The target was UPF0201 protein B9Q02_02305 from Candidatus Marsarchaeota group 1, or possibly one domain of it. Its site was a surface built mostly from helices and loops, mixing aromatic side chains with polar and charged ones.

Target sequence: MNLTNDVNAPPTNVKIRVETKVYVTEEVEKVKSAIYAIFDKLDLNYTQPKNNDEYGVLFGEAEGVDALAKLRQTLRRQKTLDAARSYLLRGLSESGFRFELNKQAAYAGWAVFCSDSSESPLGSISVSVECDNPMSVIDWLATPTIDGVPIDELGKRNIKRKTVKGGKETELFDDF

Starting minibinder, 72 residues: GMSEEEVYEEVYEKYMESDETLPAILSKLAAEGSKEEKKVVNKILQFFAELGPKEGMEKFKREMERLRRERR

Backbone model:
Amino acid sequence: MNLTNDVNAPPTNVKIRVETKVYVTEEVEKVKSAIYAIFDKLDLNYTQPKNNDEYGVLFGEAEGVDALAKLRQTLRRQKTLDAARSYLLRGLSESGFRFELNKQAAYAGWAVFCSDSSESPLGSISVSVECDNPMSVIDWLATPTIDGVPIDELGKRNIKRKTVKGGKETELFDDF
Amino acid sequence: GMSEEEVYEEVYEKYMESDETLPAILSKLAAEGSKEEKKVVNKILQFFAELGPKEGMEKFKREMERLRRERR
Repeated sequence: MNLTNDVNAPPTNVKIRVETKVYVTEEVEKVKSAIYAIFDKLDLNYTQPKNNDEYGVLFGEAEGVDALAKLRQTLRRQKTLDAARSYLLRGLSESGFRFELNKQAAYAGWAVFCSDSSESPLGSISVSVECDNPMSVIDWLATPTIDGVPIDELGKRNIKRKTVKGGKETELFDDF
Repeated sequence: GMSEEEVYEEVYEKYMESDETLPAILSKLAAEGSKEEKKVVNKILQFFAELGPKEGMEKFKREMERLRRERR
């Protein structure tokens, strides 16, 4: 994390773009629901397949990090901030950053990163974030951790039920 | 690499023995696994994508038990 970044203050001047292929064997509304399981505030528009393409395209844009708020909460709930941060940094450029999410996992409400669209049978959800200070957005979105605890939560850490999951089915639903 | 049954066993064991979440465990396997292990991870993800968390976990457990019986 950049020591000058305040991970509790939302970054500004951020534009988010989300795009995914929708194969002819898929239902557009179901693919939309997978995207909306992870992102907010997107106005998704579908473009029909062209010529002999086997897929159409869902595309959406949003301004402001509010579109990423659900993703931010999801990464904390999943306890995948460190892994997510690694993927975000791999896609870093001077004008923003890019990453790919597993489409099947998104149907379940899970943000699972992948290296490229070929890792998913039906492609990935491609995300591009344009902003003036990409590191401030990354630090806000995938906040560094100490012992798995995001650094902005260190003074708020609750005593938790850290035990073997003896009541398995009940705890599984709490984790999702 | 791991067999299909071994992937199910590792996912279940890690989930039950730690505070890691299913998406965290599956993400690590997807990132680091062989081509065959990635296929198994995507099969498991499909259970949860189609059935939701409760019924997806029930299907996961049934498939793990089926694979255990086939090993015997």

All structures and binding outcomes here came from prediction, not measurement.

In the starting model, binder residues Leu22, Pro23, Leu45 and Phe48 gathered around target Trp110. Binder Thr21 hydrogen-bonded to the backbone of target Gln78, and binder Asn42 to target Asn102. Each trial made substitutions in the baseline, meaning the best binder so far.

Trial 1 put aspartate in place of Met16 and arginine in place of Ser27, and predicted binding was far weaker. Met16, in helix 1, had rested against target Lys165, while Ser27, in helix 2, had grazed target Val112. The variant could not be placed reliably, so neither substitution could be singled out.

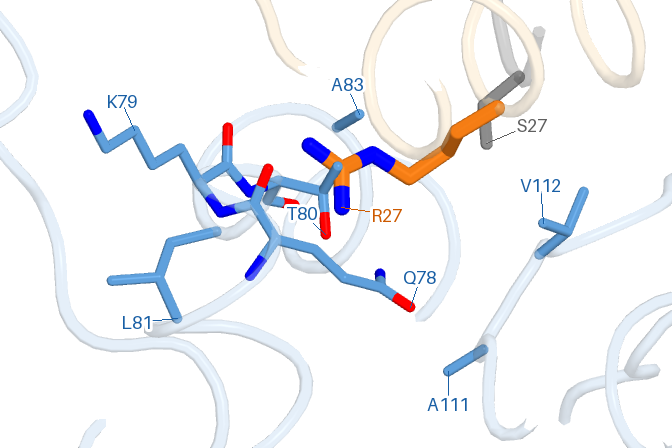
Arginine (orange) in place of Ser27 (gray), laid onto the earlier pose, with target residues including Thr80, Ala111 and Val112 in blue. Dashes in these pictures mark polar contacts in a single prediction; the description keeps to bonds found in a majority of the models.

In trial 2, the form with serine in place of Ala24 was predicted to grip the target far less tightly. This helix 2 alanine had lightly touched target Gln78, Lys79 and Thr80, and no dependable binding arrangement emerged with serine. A partly buried hydroxyl without a partner may have been the cost.

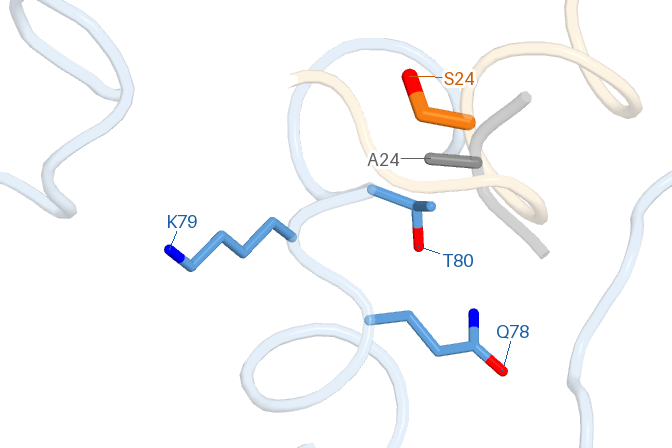
Serine in place of Ala24, with target Gln78, Lys79 and Thr80.

The trial 3 binder, bearing glycine in place of Thr21 and arginine in place of Lys38, was expected to engage far less tightly than the baseline. The loop threonine's hydrogen bond and packing with target Gln78 disappeared, and the binder shifted, separating its Tyr15 from target Lys165. Arg38, in helix 3, settled against target Glu119, and binder Ala31 against target Tyr87, but these gains apparently did not cover the losses.

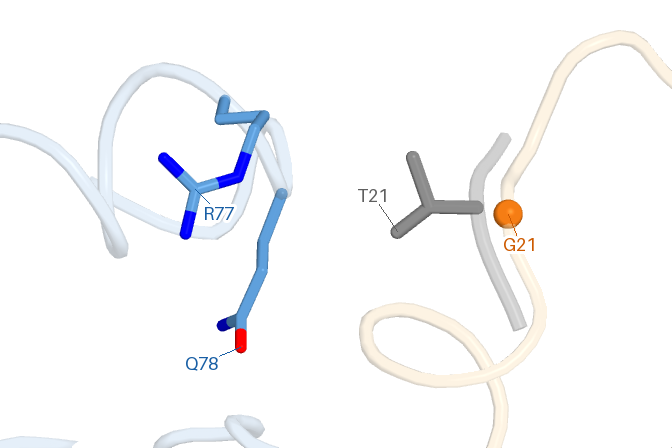
Glycine in place of Thr21, with target Arg77 and Gln78.

Trial 4 used arginine in place of Leu22 and phenylalanine in place of Met57, and modelled engagement was greatly reduced. Leu22, in helix 2, had lain against target Trp110, whereas Met57, in helix 4, had no consistent target partner. The variant's position was uncertain. Putting a charge into the hydrophobic cluster was a plausible cause, though it was not tested alone.

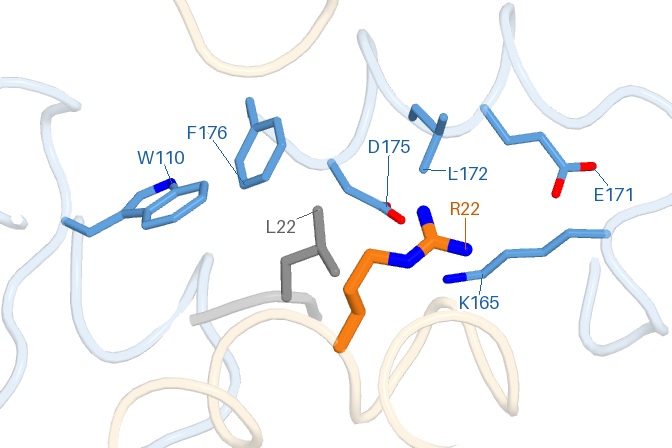
Arginine in place of Leu22, laid onto the earlier pose, with target residues including Trp110, Lys165 and Phe176.

In trial 5, predicted binding was stronger with glutamine in place of Glu20. This loop substitution removed a negative charge while keeping a similar size. Backbone hydrogen bonds from binder positions 20 and 15 to target Lys165 were lost, and Gln20 found no lasting partner, so the contacts did not explain the gain. This design became the baseline.

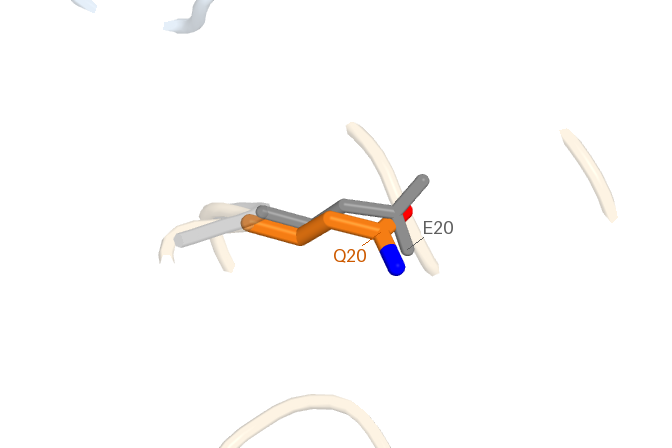
Glutamine in place of Glu20, with no target residue near enough to draw.

The trial 6 form, with methionine in place of Ala31 and arginine in place of Gln46, was computed to grip far less tightly. In helix 2, Ala31 had only brushed target Tyr87, while Met31 packed against both Tyr87 and Ala83. In helix 3, Arg46 kept a glancing contact with target Gln104 and added one with Pro121. Nothing in those contacts accounted for the drop.

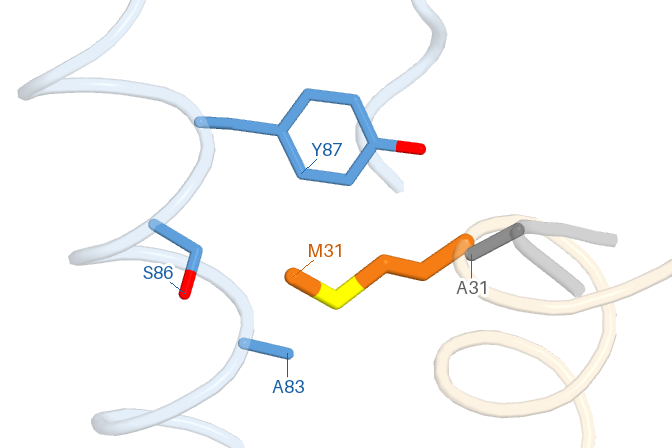
Methionine in place of Ala31, with target Ala83, Ser86 and Tyr87.

Trial 7 tested methionine in place of Ala31 alone, and the binder was predicted to engage far less tightly than the baseline. Met31 lay against target Tyr87 and Arg90 and made a backbone hydrogen bond to Tyr87, but binder Asp19 lost its salt bridge to target Lys79. Better local packing may have come at the expense of the fit elsewhere.

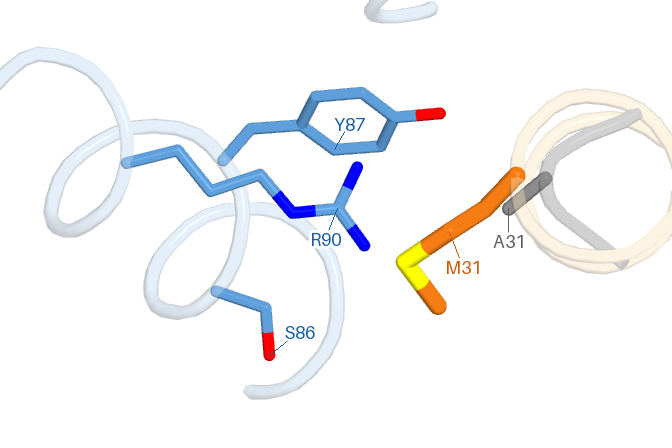
Methionine in place of Ala31, with target Ser86, Tyr87 and Arg90.

Trial 8 combined glutamate in place of Asp19 with methionine in place of Ala31, and modelled engagement was reduced. Met31 again met target Ala83 and Tyr87. In the loop, the salt bridge to target Lys79 faded to a faint touch, even though the longer side chain carried the same charge. Glutamate softened the penalty seen with Met31 alone, for reasons the contacts did not reveal.

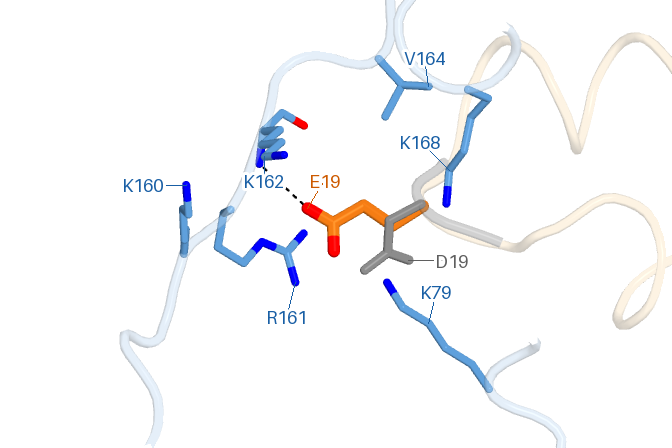
Glutamate in place of Asp19, with target residues including Lys79, Arg161 and Lys162.

Trial 9 put glutamate in place of Asp19 and methionine in place of Ala49, and computed binding was far weaker. The loop's salt bridge moved from target Lys79 to Lys162. Met49, in helix 3, kept alanine's contacts with target Gln104 and Tyr107 and also reached Leu122. The binder shifted, its Gln46 bonding to target Gln104 and its Phe48 meeting target Ala108. However, binder Asn42 lost its hydrogen bonds to target Asn102 and the Glu119 backbone, which perhaps mattered more.

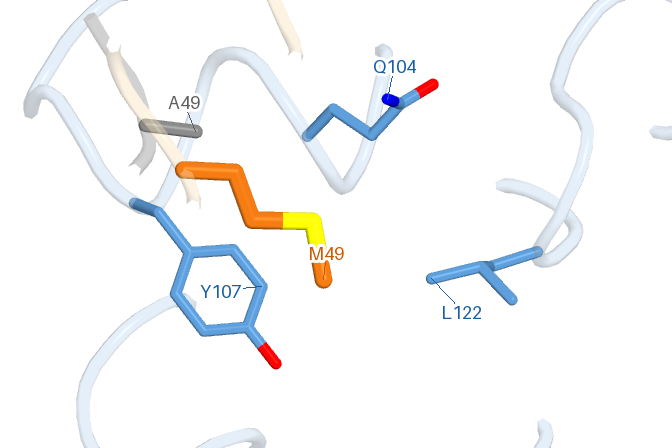
Methionine in place of Ala49, with target Gln104, Tyr107 and Leu122.

In trial 10, the form with proline in place of Ser27 and asparagine in place of Lys54 was expected to grip far less tightly. Ser27 had skimmed target Val112, and Lys54, in helix 4, had leaned on target Phe173. No trustworthy placement was found for the variant. Proline lacks the backbone amide hydrogen that a helix relies on, so it may have distorted helix 2, but the two effects could not be separated.

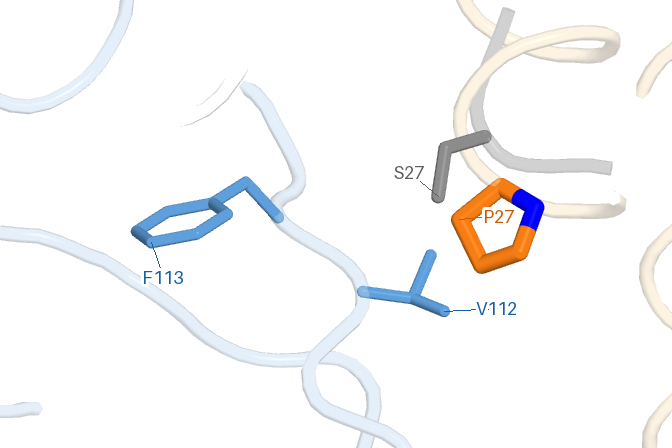
Proline in place of Ser27, laid onto the earlier pose, with target Val112 and Phe113.

The trial 11 binder, bearing methionine in place of Ala31 and methionine in place of Ala49, was predicted to engage more tightly than the baseline. In a shifted pose, Met31 spread across target Tyr87, Arg90, Phe113, Cys114 and Ser115, while Met49 covered target Gln104, Tyr107 and Leu122. Binder Ser27 gained a hydrogen bond to the backbone of target Phe113, binder Ala30 met target Cys114, and binder Glu32 formed a salt bridge with target Arg90. The bridge from binder Asp19 to target Lys79 was lost.

Since Met31 alone had been harmful, its effect apparently depended on Met49. Two long, flexible, nonpolar side chains on different helices may together have seated the binder against the target loop around Phe113. Both joined Gln20 in the new baseline.

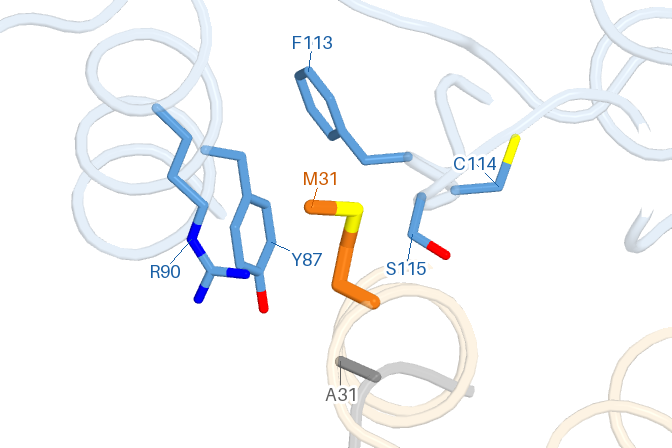
Methionine in place of Ala31, with target Tyr87, Arg90, Phe113, Cys114 and Ser115.

Trial 12 introduced glutamate in place of Lys28 and proline in place of Lys35, and modelled engagement improved. Position 28, in helix 2, only grazed target Tyr87 before and after, and position 35, in helix 3, had no regular target contact either way. Direct contacts thus gave no explanation, although shedding positive charge might have suited a site containing Lys79 and Arg90. Both substitutions were carried forward.

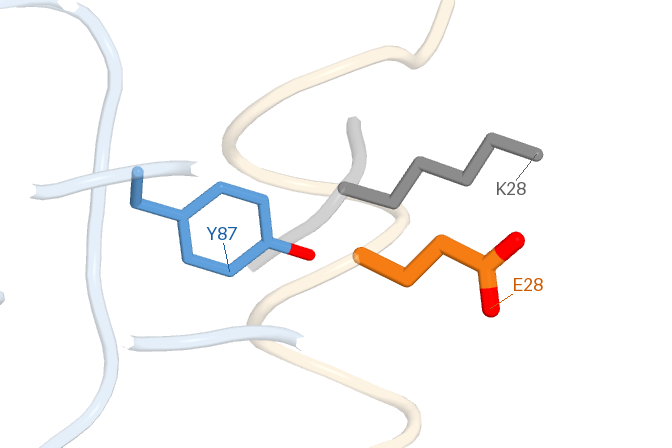
Glutamate in place of Lys28, with target Tyr87.

In trial 13, predicted binding was far weaker with tyrosine in place of Phe48. The helix 3 phenylalanine had sat against target Trp110, and the variant had no convincing bound position. Tyrosine adds only a hydroxyl, which suggested that this part of the cluster had little room for a polar group.

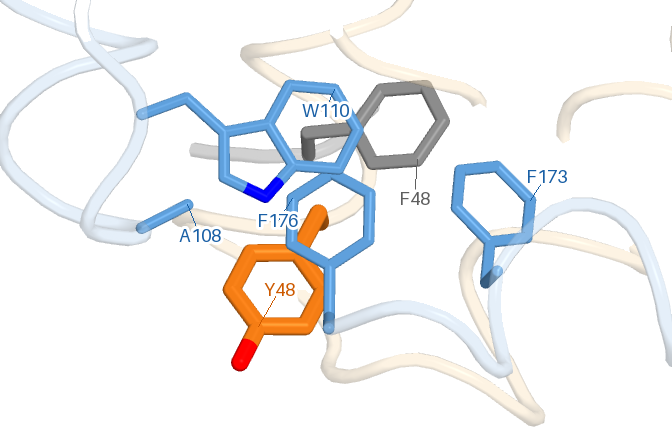
Tyrosine in place of Phe48, with target Ala108, Trp110, Phe173 and Phe176.

The trial 14 form, with glutamate in place of Ala24, was computed to grip far less tightly. Alanine had nestled against target Thr80, and glutamate reached Lys79 as well. Binder Met31 gained a backbone hydrogen bond to target Tyr87, but binder Ser27 lost its bond to target Phe113, and binder Ala30 and Met31 left target Cys114. Together with the serine result, this suggested that position 24 needed to be both small and nonpolar.

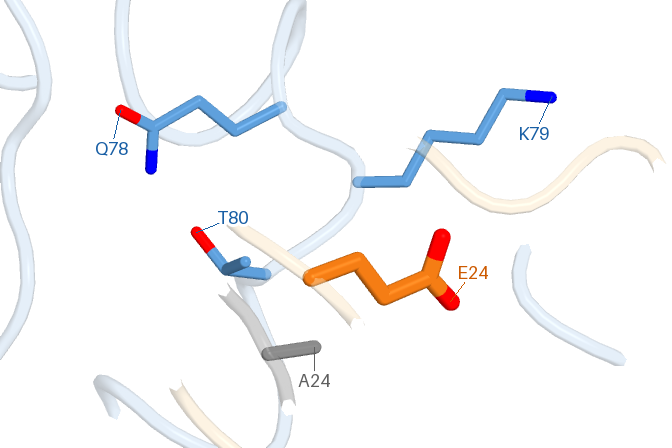
Glutamate in place of Ala24, with target Gln78, Lys79 and Thr80.

Trial 15 restored lysine in place of Glu28, and the binder was expected to engage less tightly than the baseline. Either residue made only marginal contact with target Tyr87, though binder Pro53 now lost its packing against target Ala108. Because Pro35 stayed, this reversal showed that Glu28 itself contributed, possibly through longer-range electrostatics.

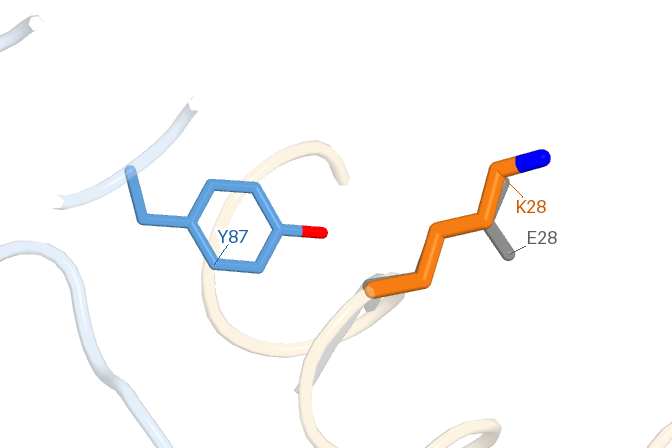
Lysine in place of Glu28, with target Tyr87.

Trial 16 placed lysine in place of Leu22 and phenylalanine in place of Leu45, and modelled engagement fell sharply. Lys22 gave up leucine's contact with target Trp110. Phe45, in helix 3, kept target Ala105, Trp110 and Val112 but exchanged Asn102 for Gln104. The binder moved, bringing its Leu26 onto target Trp110 and its Met31 onto target Thr80 and Ala83, while its Thr21 and Pro23 left target Gln78. As in trial 4, a charge at position 22 was suspect, but the second substitution clouded the picture.

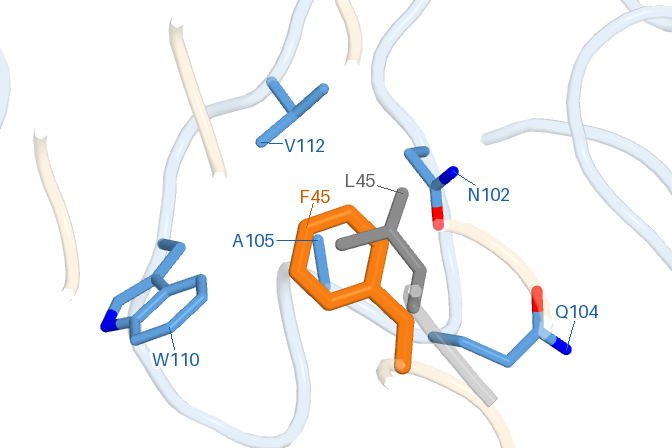
Phenylalanine in place of Leu45, with target Asn102, Gln104, Ala105, Trp110 and Val112.

In trial 17, predicted binding was weaker with leucine in place of Lys54. The helix 4 lysine had just reached target Asp175, whereas leucine made no persistent contact. A weak attraction between opposite charges may have been lost.

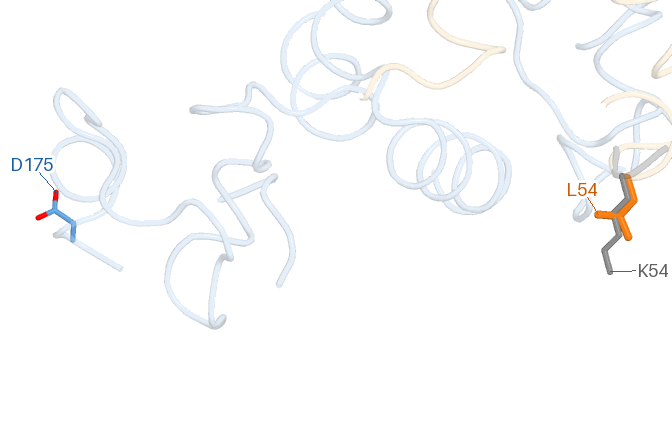
Leucine in place of Lys54, with target Asp175.

The best design overall came from trial 12 and carried Gln20, Glu28, Met31, Pro35 and Met49. Its predicted binding was far stronger than the starting design's, and its interface was modelled with confidence.

Final sequence: GMSEEEVYEEVYEKYMESDQTLPAILSELAMEGSPEEKKVVNKILQFFMELGPKEGMEKFKREMERLRRERR

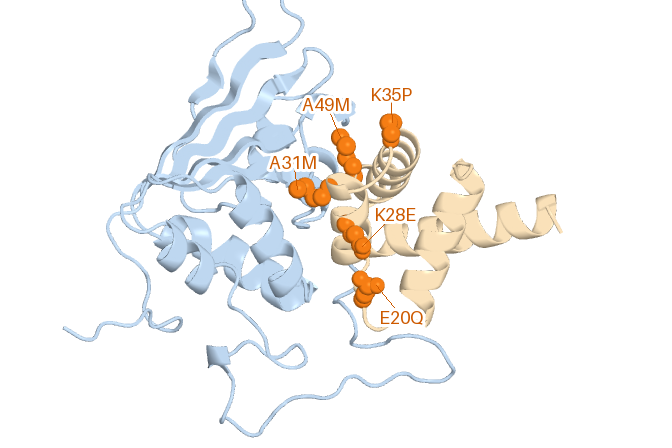
The whole final complex, with the target pale blue, the binder pale orange and the side chains that differ from the start as orange spheres.

Taken together, the predictions favored a nonpolar cluster of binder Leu22, Pro23, Leu45 and Phe48 around target Trp110, with a small Ala24 against target Thr80. They favored methionines at binder positions 31 and 49 as a pair, the first on target Tyr87 and the Phe113 to Ser115 loop, the second on target Gln104, Tyr107 and Leu122. Around these, binder Thr21, Ser27, Asn42 and Gln46 supplied hydrogen bonds to target Gln78, Phe113, Asn102 and Gln104 respectively, and binder Glu32 and Lys38 formed salt bridges with target Arg90 and Glu119. At the binder's margins, the models preferred glutamine at 20, glutamate at 28 and lysine at 54.

The predictions disfavored polar or larger side chains at binder position 24, a hydroxyl on the ring at 48, and Met31 without Met49. On less direct evidence from paired substitutions, they also argued against a positive charge at 22, glycine at 21, and arginine or proline at 27.